Nanobody design against a Halobacteriales winged helix-turn-helix protein

The target is a winged helix-turn-helix domain-containing protein from Halobacteriales, and the sequence may cover just one domain of it. The site spans helices, strands and adjoining loops, and mixes charged side chains with nonpolar patches. All structures and binding effects described here are inferred by computation, not observed in experiments.

Target sequence: MNSEDLQQSDREILRELRKGRCTPAALTDWTNLSNQTIHNRLNVLVAAGHVEKIHKSGLYQLIDDPERLKEGQ

Starting nanobody: QVQLQESGGGLVQAGGSLRLSCAVSGSTSGINDMDWYRQAPGKQRELVASLLRGGFTDYADSVKGRFTITRDNAKNTVYLQMNSLKPEDTAVYYCHAYELLPSRPPGADEYWGQGTQVTVSS

Backbone model:
Amino acid sequence: MNSEDLQQSDREILRELRKGRCTPAALTDWTNLSNQTIHNRLNVLVAAGHVEKIHKSGLYQLIDDPERLKEGQ
Amino acid sequence: QVQLQESGGGLVQAGGSLRLSCAVSGSTSGINDMDWYRQAPGKQRELVASLLRGGFTDYADSVKGRFTITRDNAKNTVYLQMNSLKPEDTAVYYCHAYELLPSRPPGADEYWGQGTQVTVSS
């Protein structure tokens, strides 16, 4: 998905994922987002290929930052 | 650039406790996250516990309430406290470090220790 497709909640989640791996519990503490919003947007970001769920218990990692400016190669 | 050395494994009776240690050395400034994995004979290596920045933790369902991951920053050491041990906890336990690269994920580096054997007798 493009940077234009991102909601503000996505930008808050991505901000934290740029600092390291996250759980929904940690994201609830680090953002003002509800648990439901965090889970919904993580699912969208995973489906779009930007975030990977590393462990079924809910450990997430950024793998392709939709806001990062791509190099020309 | 990062070296991990596990210790504290051994033989213990079911219901007992062990504390594993993972000494971290080398260029550790980029290390935010630390994990414990385990691998039983004939099985895939599985994530057991994770310590994230800000002190947040995550555990496999099979160990929740029994295992606790902690860190002593002064000693550059990560611990796994294992209580109420069961024979199914028998495995080689591996310390794992995850280093974010300055450029971008997924270029993060992973570091593994050599492992320490934990054997829980019934």
């Amino acid at each position: 998905m493009n940077s234009e497709d991102l909601q503000q909640s996505d930008r808050e989640i991505l901000r934290e994922l740029r600092k390291g791996r996250c759980t929904p519990a940690a994201l609830t503490d680090w953002t003002n987002l509800s648990n439901q919003t965090i889970h919904n947007r993580l699912n969208v970001l995973v489906a779009a290929g930007h975030v990977e769920k590393i462990h079924k218990s809910g450990l997430y990692q950024l793998i392709d930052d939709p806001e990062r400016l791509k190099e020309g190669q | 650039q990062v070296q991990l050395q596990e210790s504290g494994g051994g033989l213990v009776q079911a219901g007992g406790s062990l504390r594993l240690s993972c000494a971290v050395s080398g260029s550790t400034s980029g290390i935010n996250d630390m994990d414990w994995y385990r691998q039983a004979p004939g099985k895939q290596r599985e994530l057991v516990a994770s310590l994230l920045r800000g002190g947040f933790t995550d555990y496999a369902d099979s160990v929740k309430g029994r295992f606790t991951i902690t860190r002593d920053n002064a000693k550059n050491t990560v611990y796994l406290q294992m209580n109420s041990l069961k024979p199914e906890d028998t495995a080689v336990y591996y310390c794992h470090a995850y280093e974010l690269l300055p450029s971008r994920p997924p270029g993060a580096d992973e570091y593994w220790g050599q492992g320490t054997q934990v054997t829980v007798s019934s």

Numbering is sequential along each chain, not by an antibody scheme. Mutations are always in the binder, and each candidate is built from and compared with the incumbent, the best design so far.

1. Y98→H changes a CDR3 tyrosine that lies against target R21 and hydrogen-bonds to target Q61. Set against the incumbent, the candidate is indistinguishable in predicted binding, and the starting design stays. Histidine keeps the R21 contact without the hydrogen bond, which suggests that the bond contributes little.

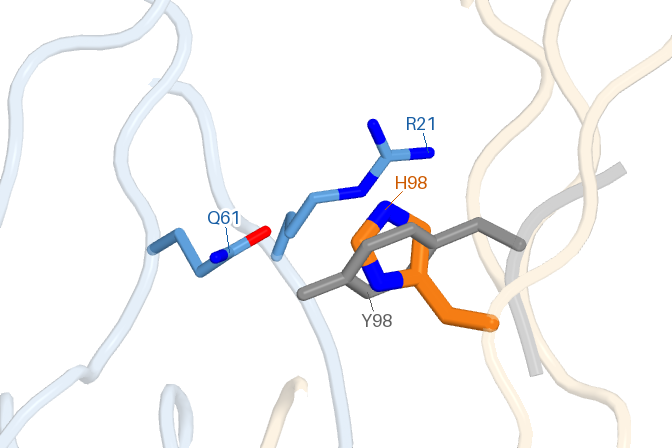
Y98→H near target R21 and Q61, with the old side chain gray, the new one orange and target residues blue. In every panel, a dashed line is a polar contact in that particular model; the text counts only contacts that most of the models share.

2. D33→Y replaces a CDR1 aspartate that rests against target R21 and forms a salt bridge with it. In silico, this should lower affinity, so it is dropped. The candidate cannot be placed reliably on the target. Probably R21 needs the negative charge, which a bulky neutral ring cannot supply.

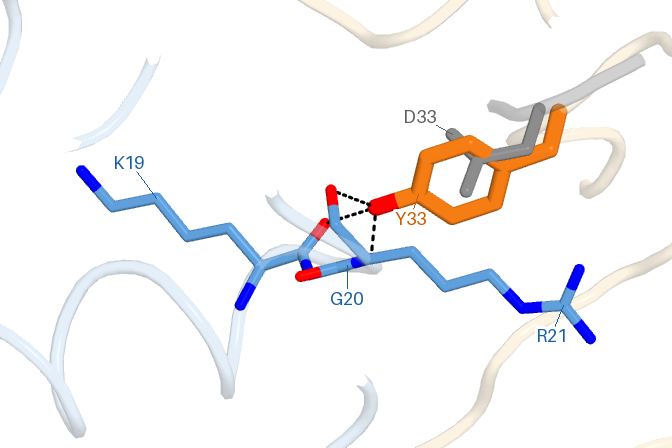
D33→Y beside target K19, G20 and R21.

3. L52→F, R53→Q and F56→L alter CDR2 together. L52 touches target R21, C22 and L59, while F56 covers target A26, D29 and W30. R53 forms a salt bridge with target E16, hydrogen-bonds to the backbone of E16 and K19, and lies along K19 and W30. The predicted outcome is a large loss, and the incumbent stands. No dependable binding geometry emerges. Losing the salt bridge is a plausible cause, but the mutations cannot be separated.

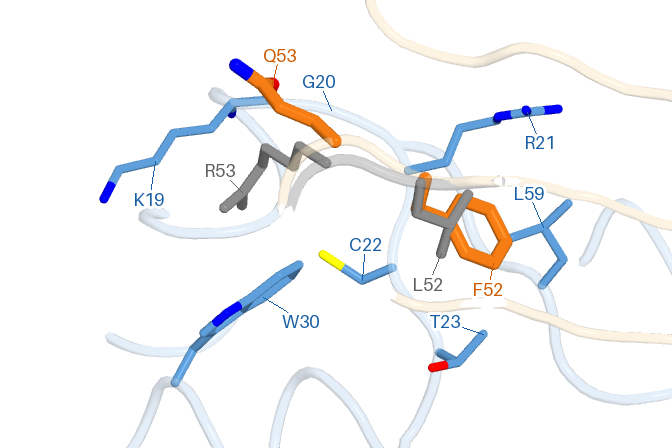
R53→Q and L52→F overlaid on the earlier pose, near target K19, R21, C22, W30 and L59.

4. F56→I alone removes the ring lying over target A26, D29 and W30. This is expected to leave the binder holding the target about as tightly, and it is not adopted. Isoleucine still meets A26 and W30, so a smaller hydrophobic group seems adequate on this helix.

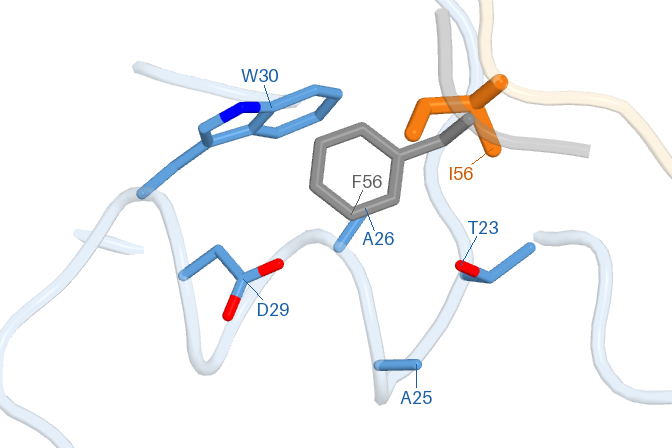
F56→I facing target A26, D29 and W30.

5. R53→L and F56→Y change the arginine paired with target E16 and the ring beside target D29 and W30. Predicted binding is inferior to the incumbent's, and neither is kept. The pose is uncertain. Leucine can make neither the salt bridge nor the side-chain hydrogen bonds of arginine, making it the likelier cause, though it is not tested alone.

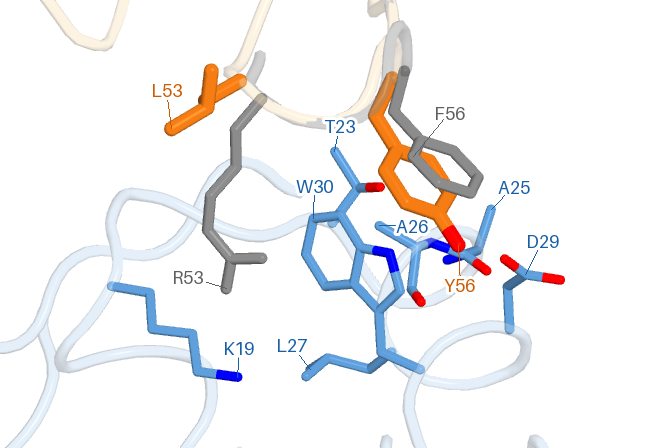
R53→L and F56→Y overlaid on the earlier pose, near target K19, A26, D29 and W30.

6. G30→S adds a small side chain at a CDR1 position with no lasting target contact. By calculation it should not alter affinity, and the incumbent is retained. Serine also stays clear of the target, consistent with that result.

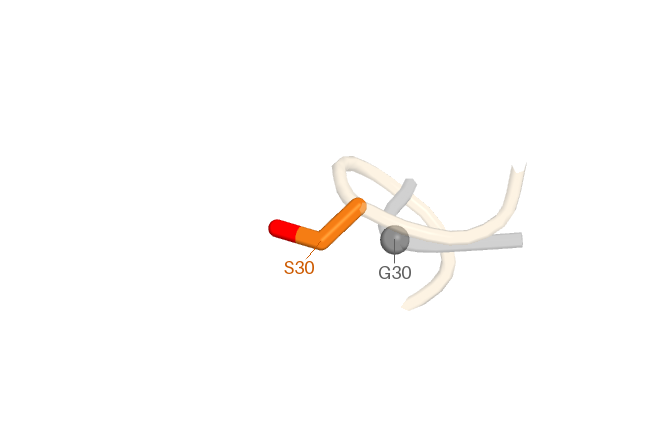
G30→S, with no target residue close enough to be drawn.

7. R53→P replaces the partner of target E16, and S103→D changes a CDR3 serine that only grazes target R68. The computed outcome is a large loss, so both are discarded. The model finds no convincing placement. Proline removes the charge and restricts the backbone, which may disturb CDR2; the aspartate's share is unknown.

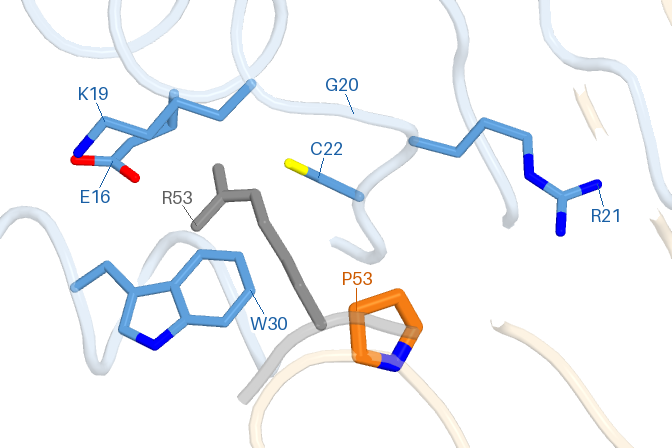
R53→P among target E16, K19, R21 and W30.

8. R53→K keeps a positive charge opposite target E16, while P105→M replaces a CDR3 proline that brushes target L62 and I63. The candidate is predicted to bind less tightly and is set aside. Its position on the target is unresolved. Charge alone may not replace arginine's reach and hydrogen bonding, although the methionine could also be responsible.

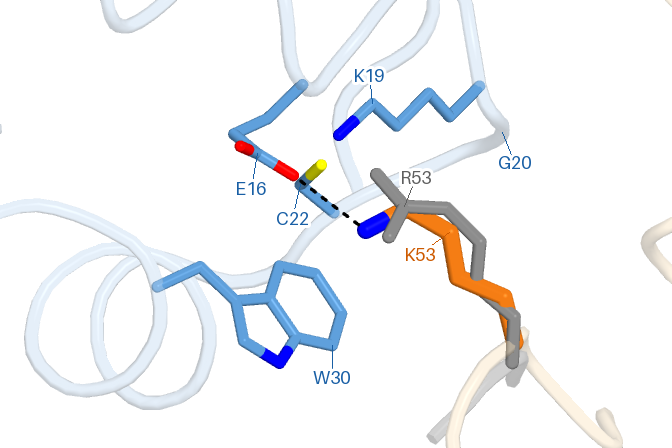
R53→K near target E16, K19 and W30.

9. F56→Y adds a hydroxyl to the ring over target A26, D29 and W30, and R104→E reverses a CDR3 charge in marginal contact with target R68. Predicted binding is superior, and this candidate becomes the incumbent. Y56 keeps the ring's contacts and adds a hydrogen bond to D29. E104 makes no persistent contact here, but may relieve repulsion from R68. Either could explain the gain, and the result points further toward R53→L as the problem in candidate 5.

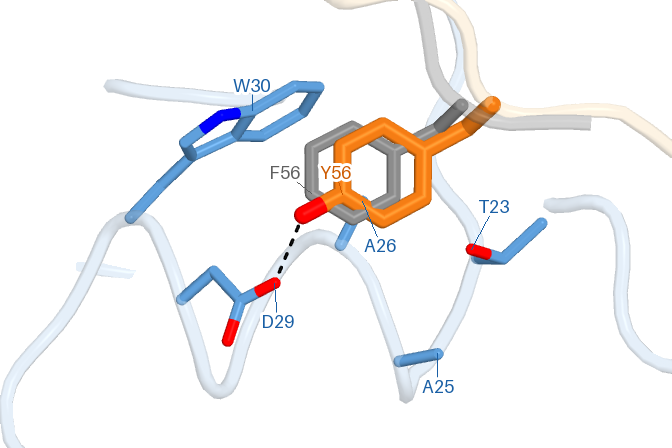
F56→Y beside target A26, D29 and W30.

10. D58→F replaces a CDR2 aspartate that hydrogen-bonds to target S57. In silico, this should raise affinity greatly, and it is carried forward. The ring nestles against target T23, H55, S57, G58 and L59. The binder's framework residues L47 and D61 also gain backbone hydrogen bonds with target H55 and S57, respectively, although binder R53 now sits near the like charge of target K19. Burying this patch apparently outweighs the lost polar contact.

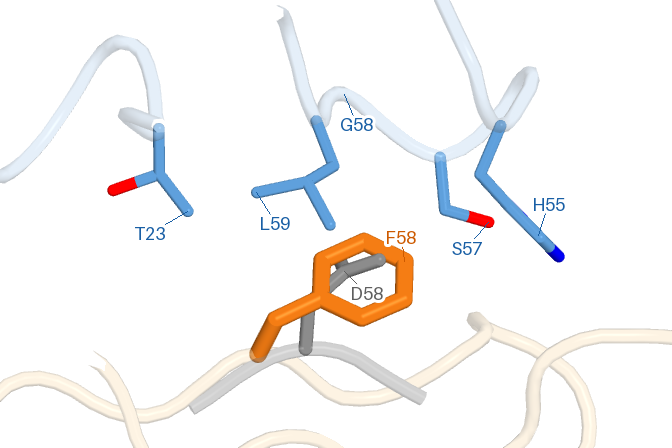
D58→F against target T23, H55, S57, G58 and L59.

11. G30→S, Y98→W and S103→T combine the noncontacting CDR1 position, the tyrosine at target R21 and Q61, and the serine skimming target R68. The predicted outcome is a large loss, leaving the incumbent in place. W98 touches R21 and Q61 without the hydrogen bond, while S30 and T103 make no stable contact. These small differences do not explain the size of the drop.

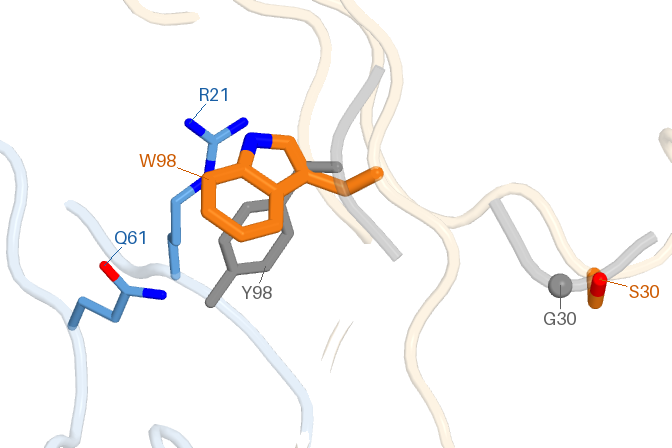
Y98→W and G30→S, with target R21 and Q61.

12. G30→S and Y98→W are tried without the threonine, again changing the noncontacting glycine and the ring at target R21 and Q61. The candidate is expected to bind far less tightly and is rejected. W98 meets only R21. Binder L47 loses its backbone hydrogen bond with target H55, and binder P106 leaves target I63, suggesting a shifted fit. The loss evidently does not require S103→T.

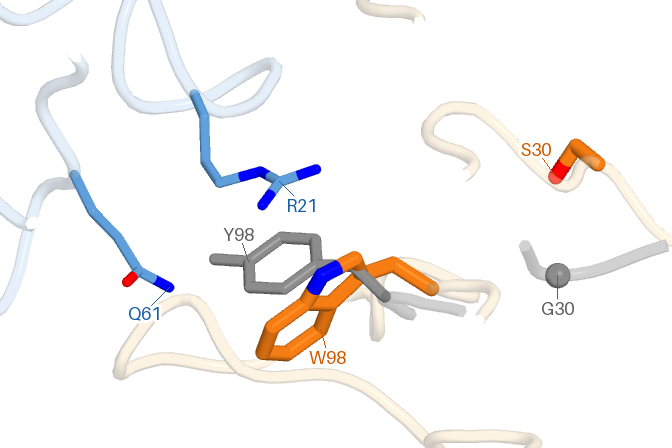
G30→S and Y98→W, shown with target R21 and Q61.

13. Y98→W and S103→T now accompany P102→A, all in CDR3. Y98 contacts target R21 and Q61, S103 is at the fringe of target R68, and P102 has no regular partner. Predicted binding is superior, and all three enter the incumbent. W98 spreads over target G20, R21 and Q61, while A102 and T103 stay off the target. Compared with candidate 11, this one keeps G30 and has A102, so tryptophan's value may depend on the shape of the surrounding loops. No single mutation earns the credit.

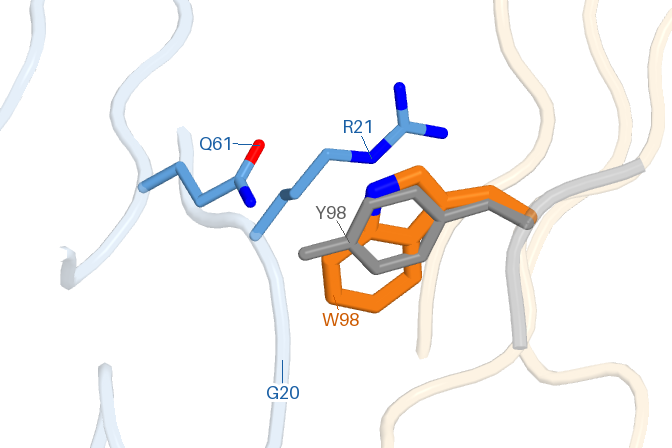
Y98→W over target G20, R21 and Q61.

14. F58→Y adds a hydroxyl to the ring in the target's T23 and H55–L59 patch, and P106→W enlarges a CDR3 residue resting on target L62 and I63. By calculation, affinity should fall sharply, so neither is kept. Y58 hydrogen-bonds to target H55 and S57 but leaves T23, G58 and L59, and W106 merely brushes target R68. Binder D61 loses its bonds to target S57. New bonds from binder N32 and R53 to the target's K19 backbone apparently cannot offset the lost packing.

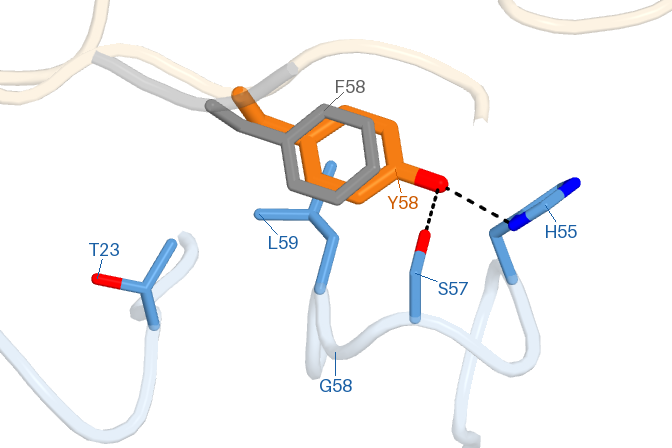
F58→Y near target T23, H55, S57, G58 and L59.

15. R53→Y, F58→Q and P106→G replace the residues that engage target E16, the patch around target L59, and target L62 and I63, respectively. The computed outcome is a large loss, and the incumbent holds. No trustworthy pose results. A salt bridge and nonpolar packing are given up together, so the cause cannot be assigned.

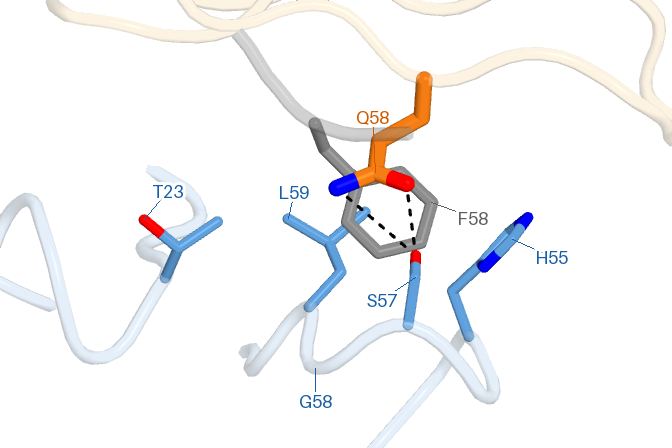
F58→Q beside target T23, H55, S57 and L59.

16. F58→N alone puts a small amide in place of the ring on target T23, H55, S57, G58 and L59. This is predicted to leave the binder attached far more weakly, and F58 stays. N58 makes only a hydrogen bond to target S57, and binder D61 loses its bonds there. Binder L52 regains target R21 and C22, and binder R53 bonds to the target's K19 backbone, seemingly without compensating. With candidate 10, this argues that the patch rewards a nonpolar ring over a small polar group.

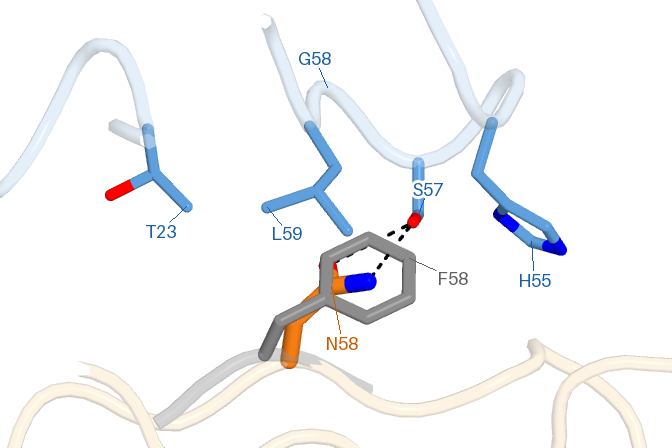
F58→N facing target T23, H55, S57, G58 and L59.

17. N32→G, L52→R and L100→D change a CDR1 residue glancing off target K19, the CDR2 leucine on target L59, and a CDR3 leucine lying against target K19. Predicted binding is far inferior, and none is retained. The candidate has no well-defined placement. Both leucines become charged, which may spoil their packing, and binder R52 could repel target R21, but no effect is isolated.

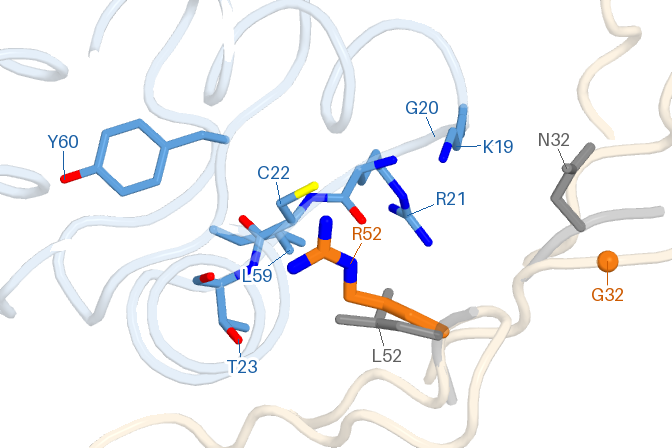
L52→R and N32→G overlaid on the earlier pose, near target K19, R21, C22 and L59.

The best design is candidate 13, carrying F56→Y, D58→F, Y98→W, P102→A, S103→T and R104→E. It is predicted to bind far better than the start, with a confidently modelled interface. In that model, binder E104 forms a salt bridge with target K70 while lying close to the like-charged target D64.

Final nanobody: QVQLQESGGGLVQAGGSLRLSCAVSGSTSGINDMDWYRQAPGKQRELVASLLRGGYTFYADSVKGRFTITRDNAKNTVYLQMNSLKPEDTAVYYCHAWELLATEPPGADEYWGQGTQVTVSS

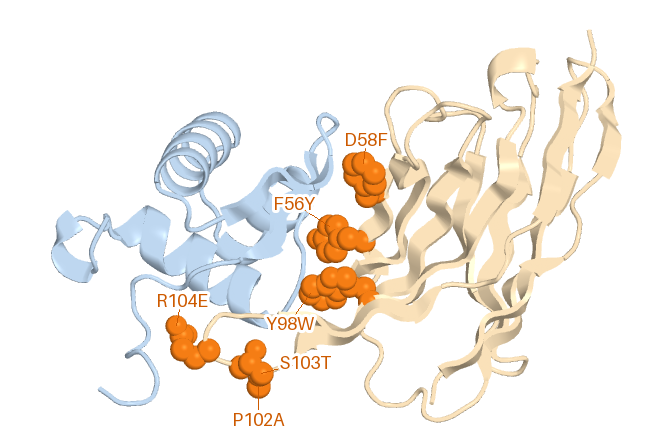
The whole final complex, with the target pale blue, the binder pale orange and side chains that differ from the start as orange spheres.

For this target, the predictions favor a charged center flanked by close packing. Target R21 is met by binder aspartates 33 and 35, though only 33 was varied. Target E16 pairs with arginine at binder position 53, and every candidate replacing it lost predicted affinity, always alongside other mutations. The clearest preference is phenylalanine at binder position 58, covering target T23 and H55–L59, with framework L47 and D61 contacting target H55 and S57 nearby.

Binder position 56 suits a hydrophobic group on target A26 and W30, and tyrosine also reaches target D29. Position 98 accepts several rings against target R21, but tryptophan is favored only in the candidate with G30, A102 and T103. Binder L52, L100 and P106 complete the packing on target L59, K19 and L62–I63, respectively. The predictions argue against small polar residues at binder position 58, tyrosine at 33, and pairing S30 with W98. On evidence from combined mutations only, they also discourage replacing R53 or P106, adding a hydroxyl to F58, and putting charges at binder positions 52 and 100.